# Editing a minibinder against PqqD

The binder covered a sheet of β-strands on coenzyme PQQ synthesis protein D (PqqD) from Actinomycetes, along with neighbouring loops and a hydrophobic patch where the sheet met a helix. Every structure and outcome described here was computed rather than measured.

Target sequence: MILALADGVSFRQTNTGLVMLFNRVSGIMYELNETAAEIAKIVADGATRLDELVDRMCVAFDGDSALIGEDTRRFVSDFIKLGIVTAREGED

Starting binder, 81 residues: MNEREFILERLGKGESGSMEIEAKLAKKLVKRFYKEYVERKKKEEGKEELSEEELEEIAEIAFEEGMKKADEEEEKLKKEQ

Here is the predicted structure of the unmutated complex.
């Protein structure tokens, strides 16, 4: 599974720490928590395999890798349902 | 009508809303900039209506500038404290 931001979705972060996604088609702005922001940052930087995303999340956050992985997959599922991330078939 | 609603949603659990004031300011600025830029573009091109593609482009510009302005205002508040 290869992940990318959906067409029309932008990622921005401020110097003061605000992290947001914006869907210019829908007009919906998403304020992201720390976990969601890191996922969005990685995917916004370029098309990303889901297994690579999980590995990078485990590097970025302290804790049980299995729990981080589960959390990451849940956020990705939510992002896809909201139409802010797209997934295509690929090596996973 | 060239109206576009801007909706602010929060993604994630917990106390991530510490940036709530800046996020609300950003939304307000984005909406204001969007309206201004739509009207400016209509005048420049002599149109009563803009295409959806034009509106999407303006919305993206408004988002970028609204985020920048909100950042600047938050930095000012921190210095005043």
């Amino acid at each position: 599974m290869i992940l990318a931001l959906a067409d029309g979705v932008s990622f921005r972060q401020t110097n003061t720490g605000l992290v947001m996604l914006f869907n210019r088609v829908s007009g919906i702005m998403y304020e992201l928590n720390e976990t969601a922001a890191e996922i969005a940052k990685i995917v916004a930087d370029g098309a990303t395999r889901l297994d690579e995303l999980v590995d990078r999340m485990c590097v970025a956050f302290d804790g049980d890798s299995a729990l981080i992985g589960e959390d990451t997959r849940r956020f990705v599922s939510d992002f896809i349902k909201l139409g802010i991330v797209t997934a295509r078939e690929g090596e996973d | 009508m060239n109206e576009r609603e801007f909706i602010l949603e929060r993604l994630g659990k917990g106390e991530s809303g510490s940036m709530e004031i800046e996020a609300k300011l950003a939304k307000k600025l984005v909406k204001r900039f969007y309206k201004e830029y739509v009207e400016r573009k209509k005048k420049e091109e002599g149109k009563e209506e803009l295409s959806e593609e034009e509106l999407e482009e303006i919305a993206e510009i408004a988002f970028e500038e609204g985020m920048k302005k909100a950042d600047e205002e938050e930095e000012k508040l921190k210095k005043e404290q």

The binder's strand paired with the target backbone from G27 to N33. Its first helix lay against target L18 and M29, and its second crossed target R12, M20 and F22. Each design was compared with its parent, the best binder up to that point.

## E22S+M67K

Binder E22 hydrogen-bonded to target T14 and T16, while M67 rested on target R12, L18 and M20. Computed scoring placed E22S+M67K far below the parent. No reliable pose emerged. Serine may have been too short for those bonds, and lysine may have brought charge into a partly hydrophobic site.

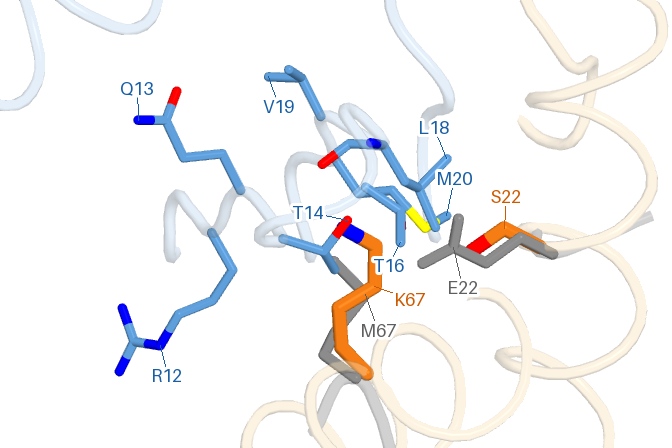
M67K+E22S overlaid on the parent's pose near target R12, T14, T16, L18 and M20, with old side chains gray, new ones orange and target residues blue. Dashes in these pictures mark polar contacts in a single prediction; the text follows the consensus of the predictions, so the two can differ.

## L11F+A59I

Binder L11, on the strand, nestled against target Y30, L32, F79 and L82, and A59, on the second helix, touched target F22. Against the target, L11F+A59I made for a far worse predicted binder. Its placement was uncertain, perhaps because one or both larger side chains crowded the interface.

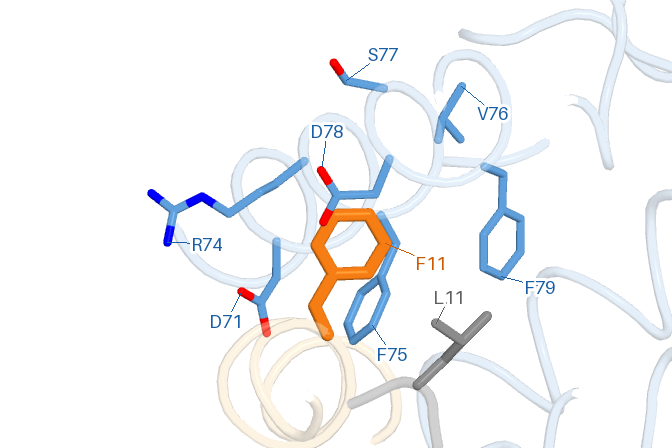
L11F overlaid on the parent's pose near target F75, D78 and F79.

## L11Y+E64I

This design replaced binder L11 at the hydrophobic patch and E64, which formed a salt bridge with target R12. Predicted affinity stayed about level, and the parent was kept. Y11 met target F75, F79 and L82 and hydrogen-bonded to target D78, while I64 touched R12 without the bridge. Binder E60 gained a salt bridge to target R24, so gains and losses may have cancelled.

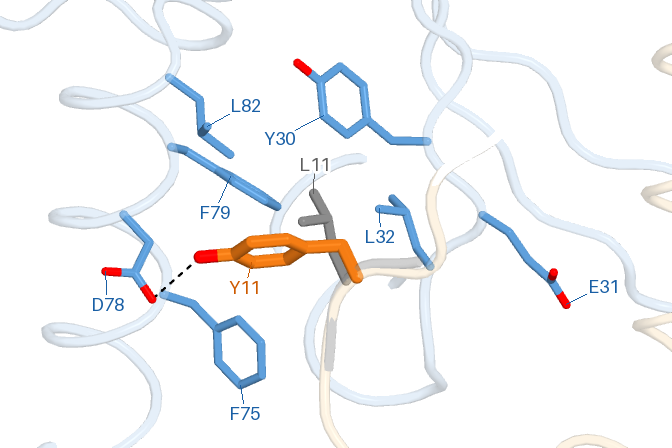
L11Y among target Y30, L32, F75, D78, F79 and L82.

## F6E+R10H

Binder F6, just before the strand, lay on target F22 and G27, and R10 leaned on target E31. Scoring of the modelled complex put F6E+R10H far below the parent. E6 found no stable partner, H10 lay by target R74, F75 and D78, and binder I7 lost its backbone bond to G27. Removing the aromatic ring may have helped dislodge the strand.

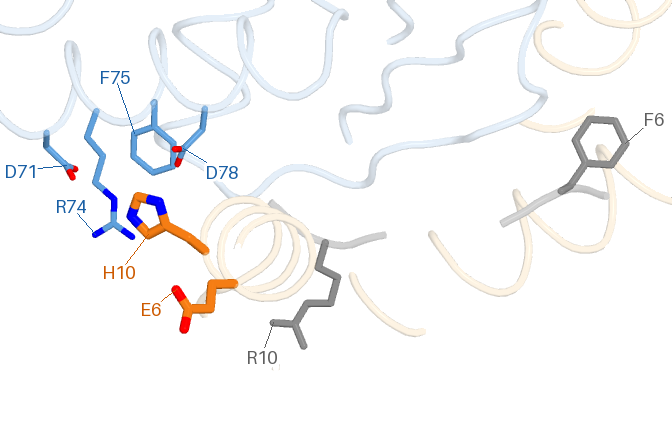
R10H+F6E near target R74, F75 and D78, with the parent overlaid on the new pose.

## E9H+A23L+V30K

On the binder's strand, E9 touched target I28 and Y30. On its first helix, A23 met target L18 and E31, and V30 met target M29. Together the edits made for a much poorer binder in the prediction. No dependable pose was found. Bulk at 23 or charge at 30 could have disrupted helix packing, though neither was tested alone.

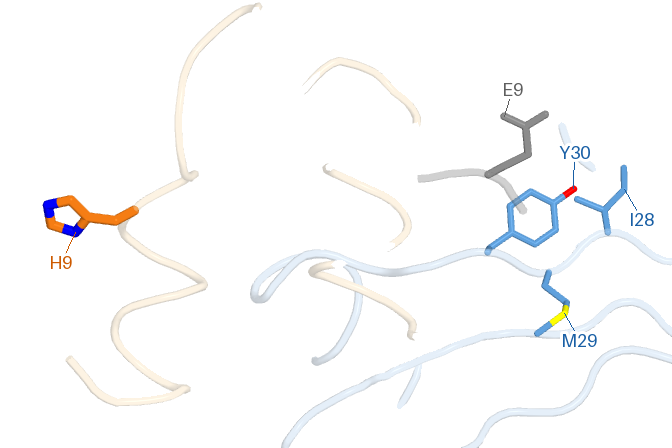
E9H overlaid on the parent's pose beside target I28, M29 and Y30.

## I7H+E9F+E75I

Binder I7 and E9 paired with the target backbone at G27, M29 and E31, while E75 grazed target N15 and T16. Expected affinity fell sharply from the parent's. The binder shifted, taking H7 near target T35 and F9 onto target A36 and F75. The new rings possibly favored a different arrangement of the strand.

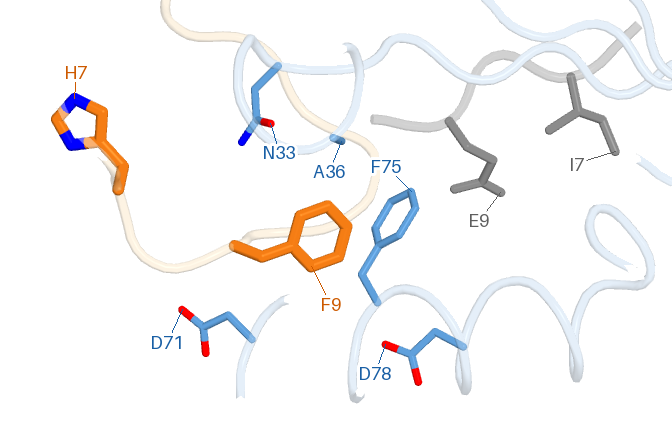
E9F+I7H near target N33, A36 and F75, with the parent overlaid on the new pose.

## E56V+E60Q

On the binder's second helix, E56 lay against target R24 and V25, and E60 hydrogen-bonded to target S10. Computed scoring placed E56V+E60Q above the parent, and both edits were carried forward. Those contacts survived, and Q60 also reached R24. Valine probably suited V25 and the hydrocarbon stem of R24, while glutamine kept the hydrogen bond without a charge.

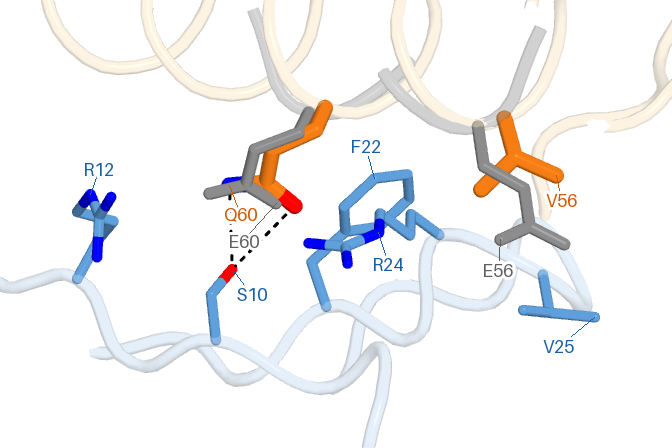
E60Q+E56V beside target S10, F22, R24 and V25.

## E9V+L11I

Binder E9 lay over target I28 and Y30, with L11 in the adjoining hydrophobic patch. Against the target, E9V+L11I made for a better predicted binder, which became the parent. Both residues kept their backbone bonds, and I11 touched target F75 instead of L82. Valine and isoleucine branch at the β-carbon and favor strands, so they plausibly steadied the pairing while matching its nonpolar surroundings.

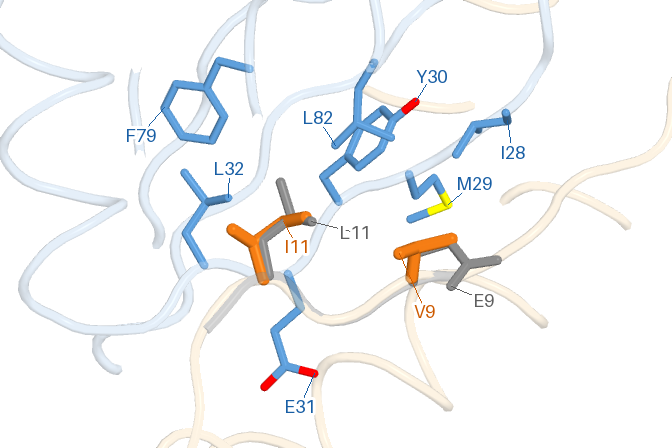
L11I+E9V against target I28, Y30, L32, F79 and L82.

## Q60V+E74S

Binder Q60 hydrogen-bonded to target S10, and E74, further along the helix, rested on target T16. Modelled affinity was greatly diminished versus the parent. V60 touched only target R24, and S74 had no lasting contact. Valine's side chain cannot hydrogen-bond and serine has little reach, so the helix may have loosened in two places.

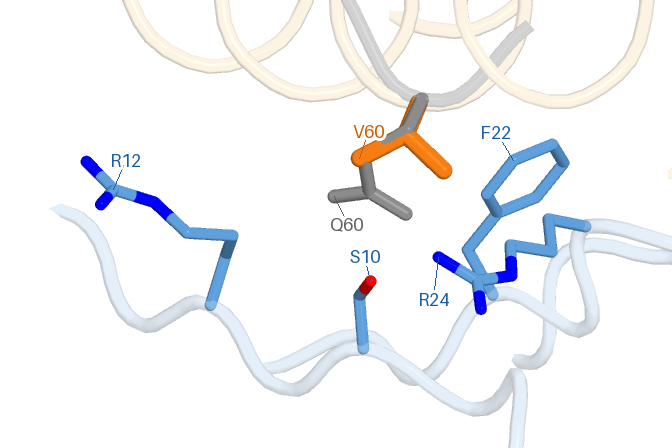
Q60V near target S10, R12, F22 and R24.

## D71E+E75D

Binder D71 hydrogen-bonded to the backbone and side chains of target N15 and T16, and E75 also bonded to N15. Scoring put the predicted complex far below the parent. No trustworthy pose remained. Both edits preserved charge, suggesting that this loop demanded side chains of a particular length.

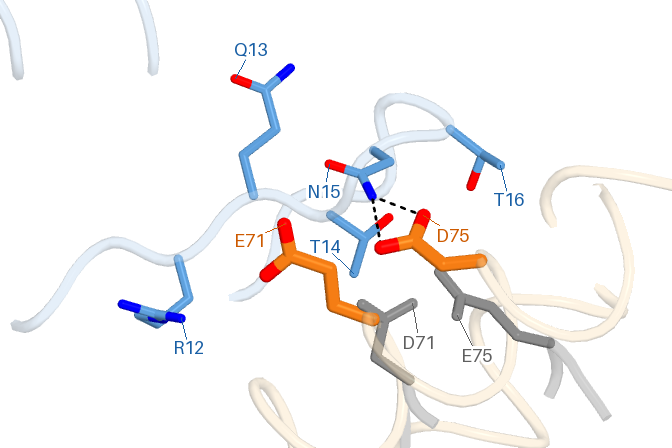
D71E+E75D beside target T14, N15 and T16.

## R10N+M19E+E74N

Binder R10 touched target E31, M19 covered target T16, G17 and L18, and E74 met T16. The three edits made for a far weaker binder in the prediction. N10 only brushed E31, N74 stayed on T16, and binder E22 lost its bonds to target T14 and T16. E19 sat near target E31, where repulsion between like charges may have disturbed the first helix.

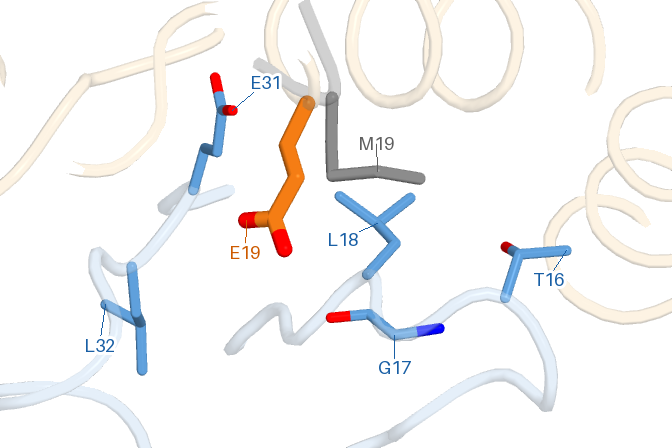
M19E near target T16, G17, L18 and E31.

## E20D+A23S

In the binder's first helix, E20 skimmed target E31, and A23 sat against target L18 and E31. Predicted affinity dropped far below the parent's. The binder could not be placed reliably. Both replacements favor helices less, and serine's hydroxyl may also have been poorly accommodated beside L18.

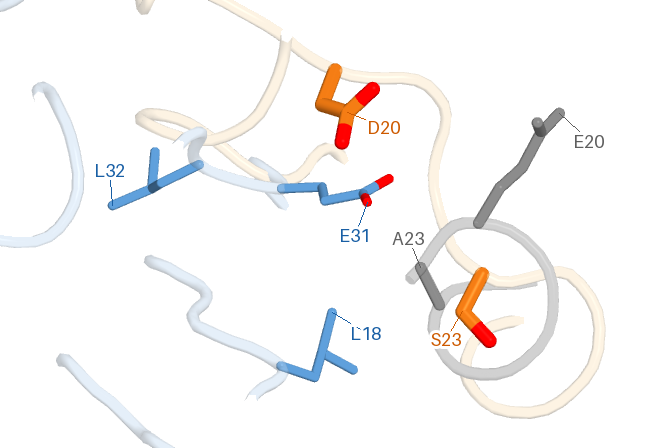
A23S+E20D overlaid on the parent's pose near target L18, E31 and L32.

## R4I+I7E

Binder R4 hydrogen-bonded to the backbone of target V25, and I7 paired with target G27 and M29. Computed scoring ranked R4I+I7E above the parent, which it replaced. I4 only skimmed the target from R24 to G27, while E7 kept the pairing, which used backbone atoms alone. The contacts did not explain the gain.

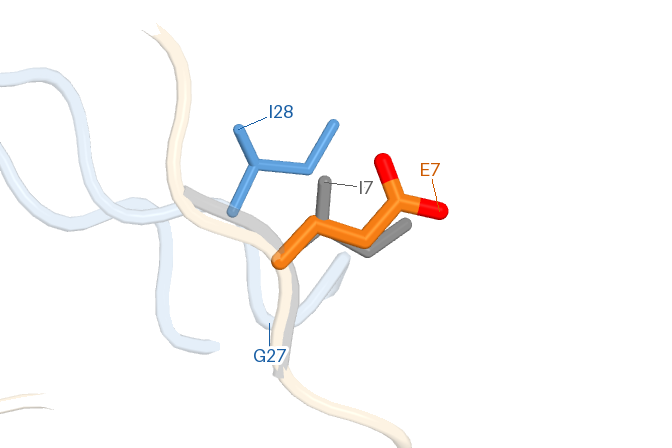
I7E beside target G27 and I28.

## E15S+M19L+E74M

Binder E15, in a loop, had no regular partner, while M19 covered target T16 to L18 and E74 touched T16. Against the target, these edits made for a better modelled binder and were carried forward. S15 hydrogen-bonded to target E31, L19 lay on target G17 and L18, and M74 met T16. Swapping a negative charge for a hydrogen-bond donor near E31 probably helped, though no edit was isolated.

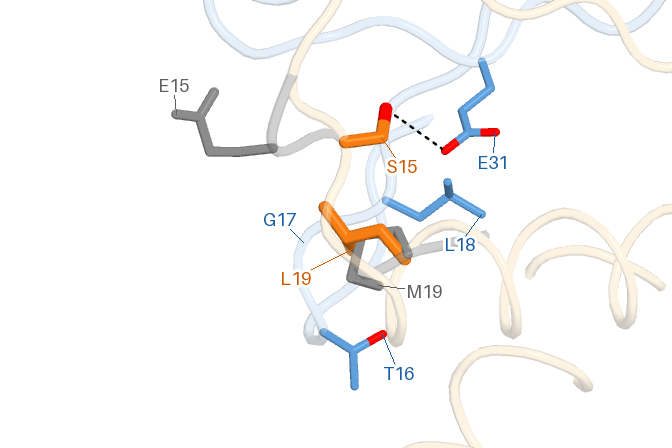
M19L+E15S near target T16, G17, L18 and E31.

## K13A+L29F

Binder K13 bonded through its backbone to target N33, while L29, in the first helix, made no consistent contact. Expected affinity was roughly retained, and the parent stayed. A13 kept the bond and F29 gained no partner, suggesting that neither side chain mattered much to the interface.

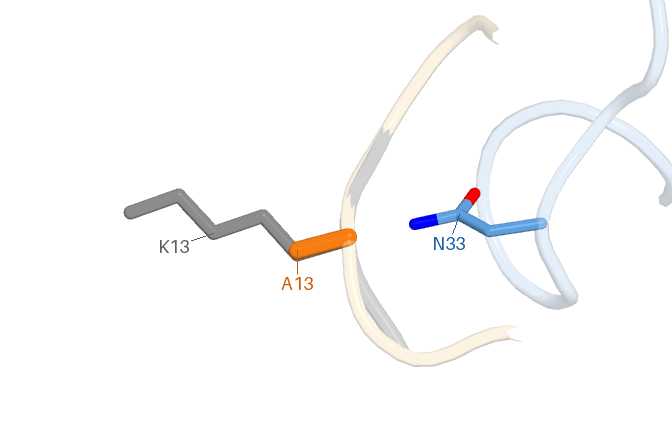
K13A beside target N33.

## R10Y+A59L

Binder R10 rested on target E31, and A59 on target F22. Computed scoring left R10Y+A59L far below the parent. Both contacts persisted and L59 also reached target R24, but binder F6 lost target F22 and G27, and binder E7 lost its bond to G27. Bulk at 59 may have displaced F6, consistent with the earlier design containing A59I.

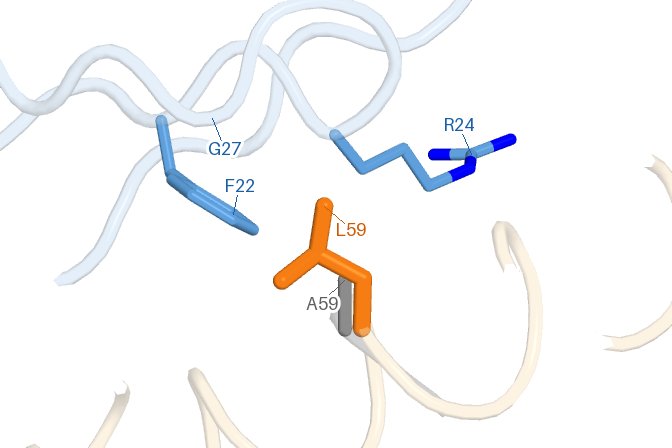
A59L near target F22, R24 and G27.

## V56R+Q60R

Binder V56 touched target R24 and V25, and Q60 bonded to target S10. Against the target, V56R+Q60R made for a worse predicted binder. R56 kept its contacts, but R60 lost the S10 bond and brought positive charge close to R24. These costs apparently outweighed a new salt bridge from binder E57 to R24.

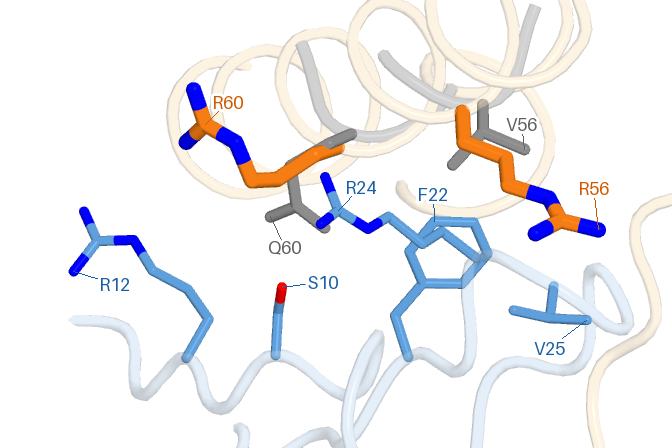
Q60R+V56R beside target S10, F22, R24 and V25.

## What the predictions favored

The best design carried R4I+I7E+E9V+L11I+E15S+M19L+E56V+E60Q+E74M and was predicted to bind far better than the starting binder.

Final sequence: MNEIEFELVRIGKGSSGSLEIEAKLAKKLVKRFYKEYVERKKKEEGKEELSEEELVEIAQIAFEEGMKKADEEMEKLKKEQ

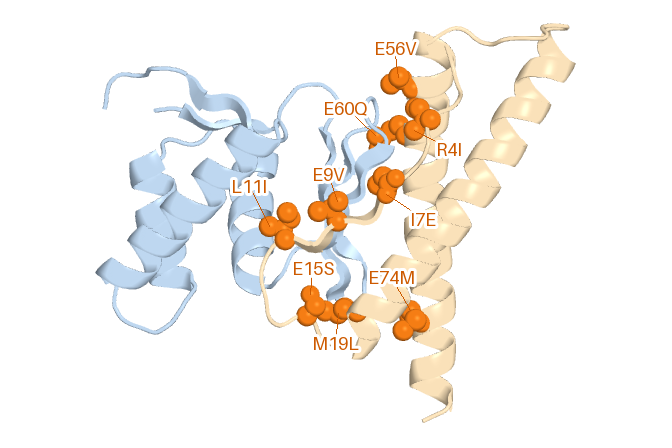
The whole final complex, with the target pale blue, the binder pale orange and side chains that differ from the start as orange spheres.

Because edits came in groups, preferences at single positions remained inferences. The predictions favored a binder strand paired to the target through positions 7, 9 and 11, with β-branched hydrophobic residues at 9 and 11 and phenylalanine at 6 against target F22. Near target L18 and E31, they favored a small hydrogen-bond donor at binder position 15, a nonpolar residue at 19 and alanine at 23.

At the target's T14 to T16 segment, the favored binder kept the hydrogen bonds of E22 and D71. Its second helix offered valine at 56, alanine at 59 and a neutral partner for target S10 at 60, while binder F63 (never edited) and M67 covered the sheet around target M20.

The predictions argued against added bulk at binder positions 23 and 59, rings at 9, charges replacing the hydrophobic contacts at 6, 19, 30 and 67, altered reach at 22 and 71, and like charges beside target R24 or E31.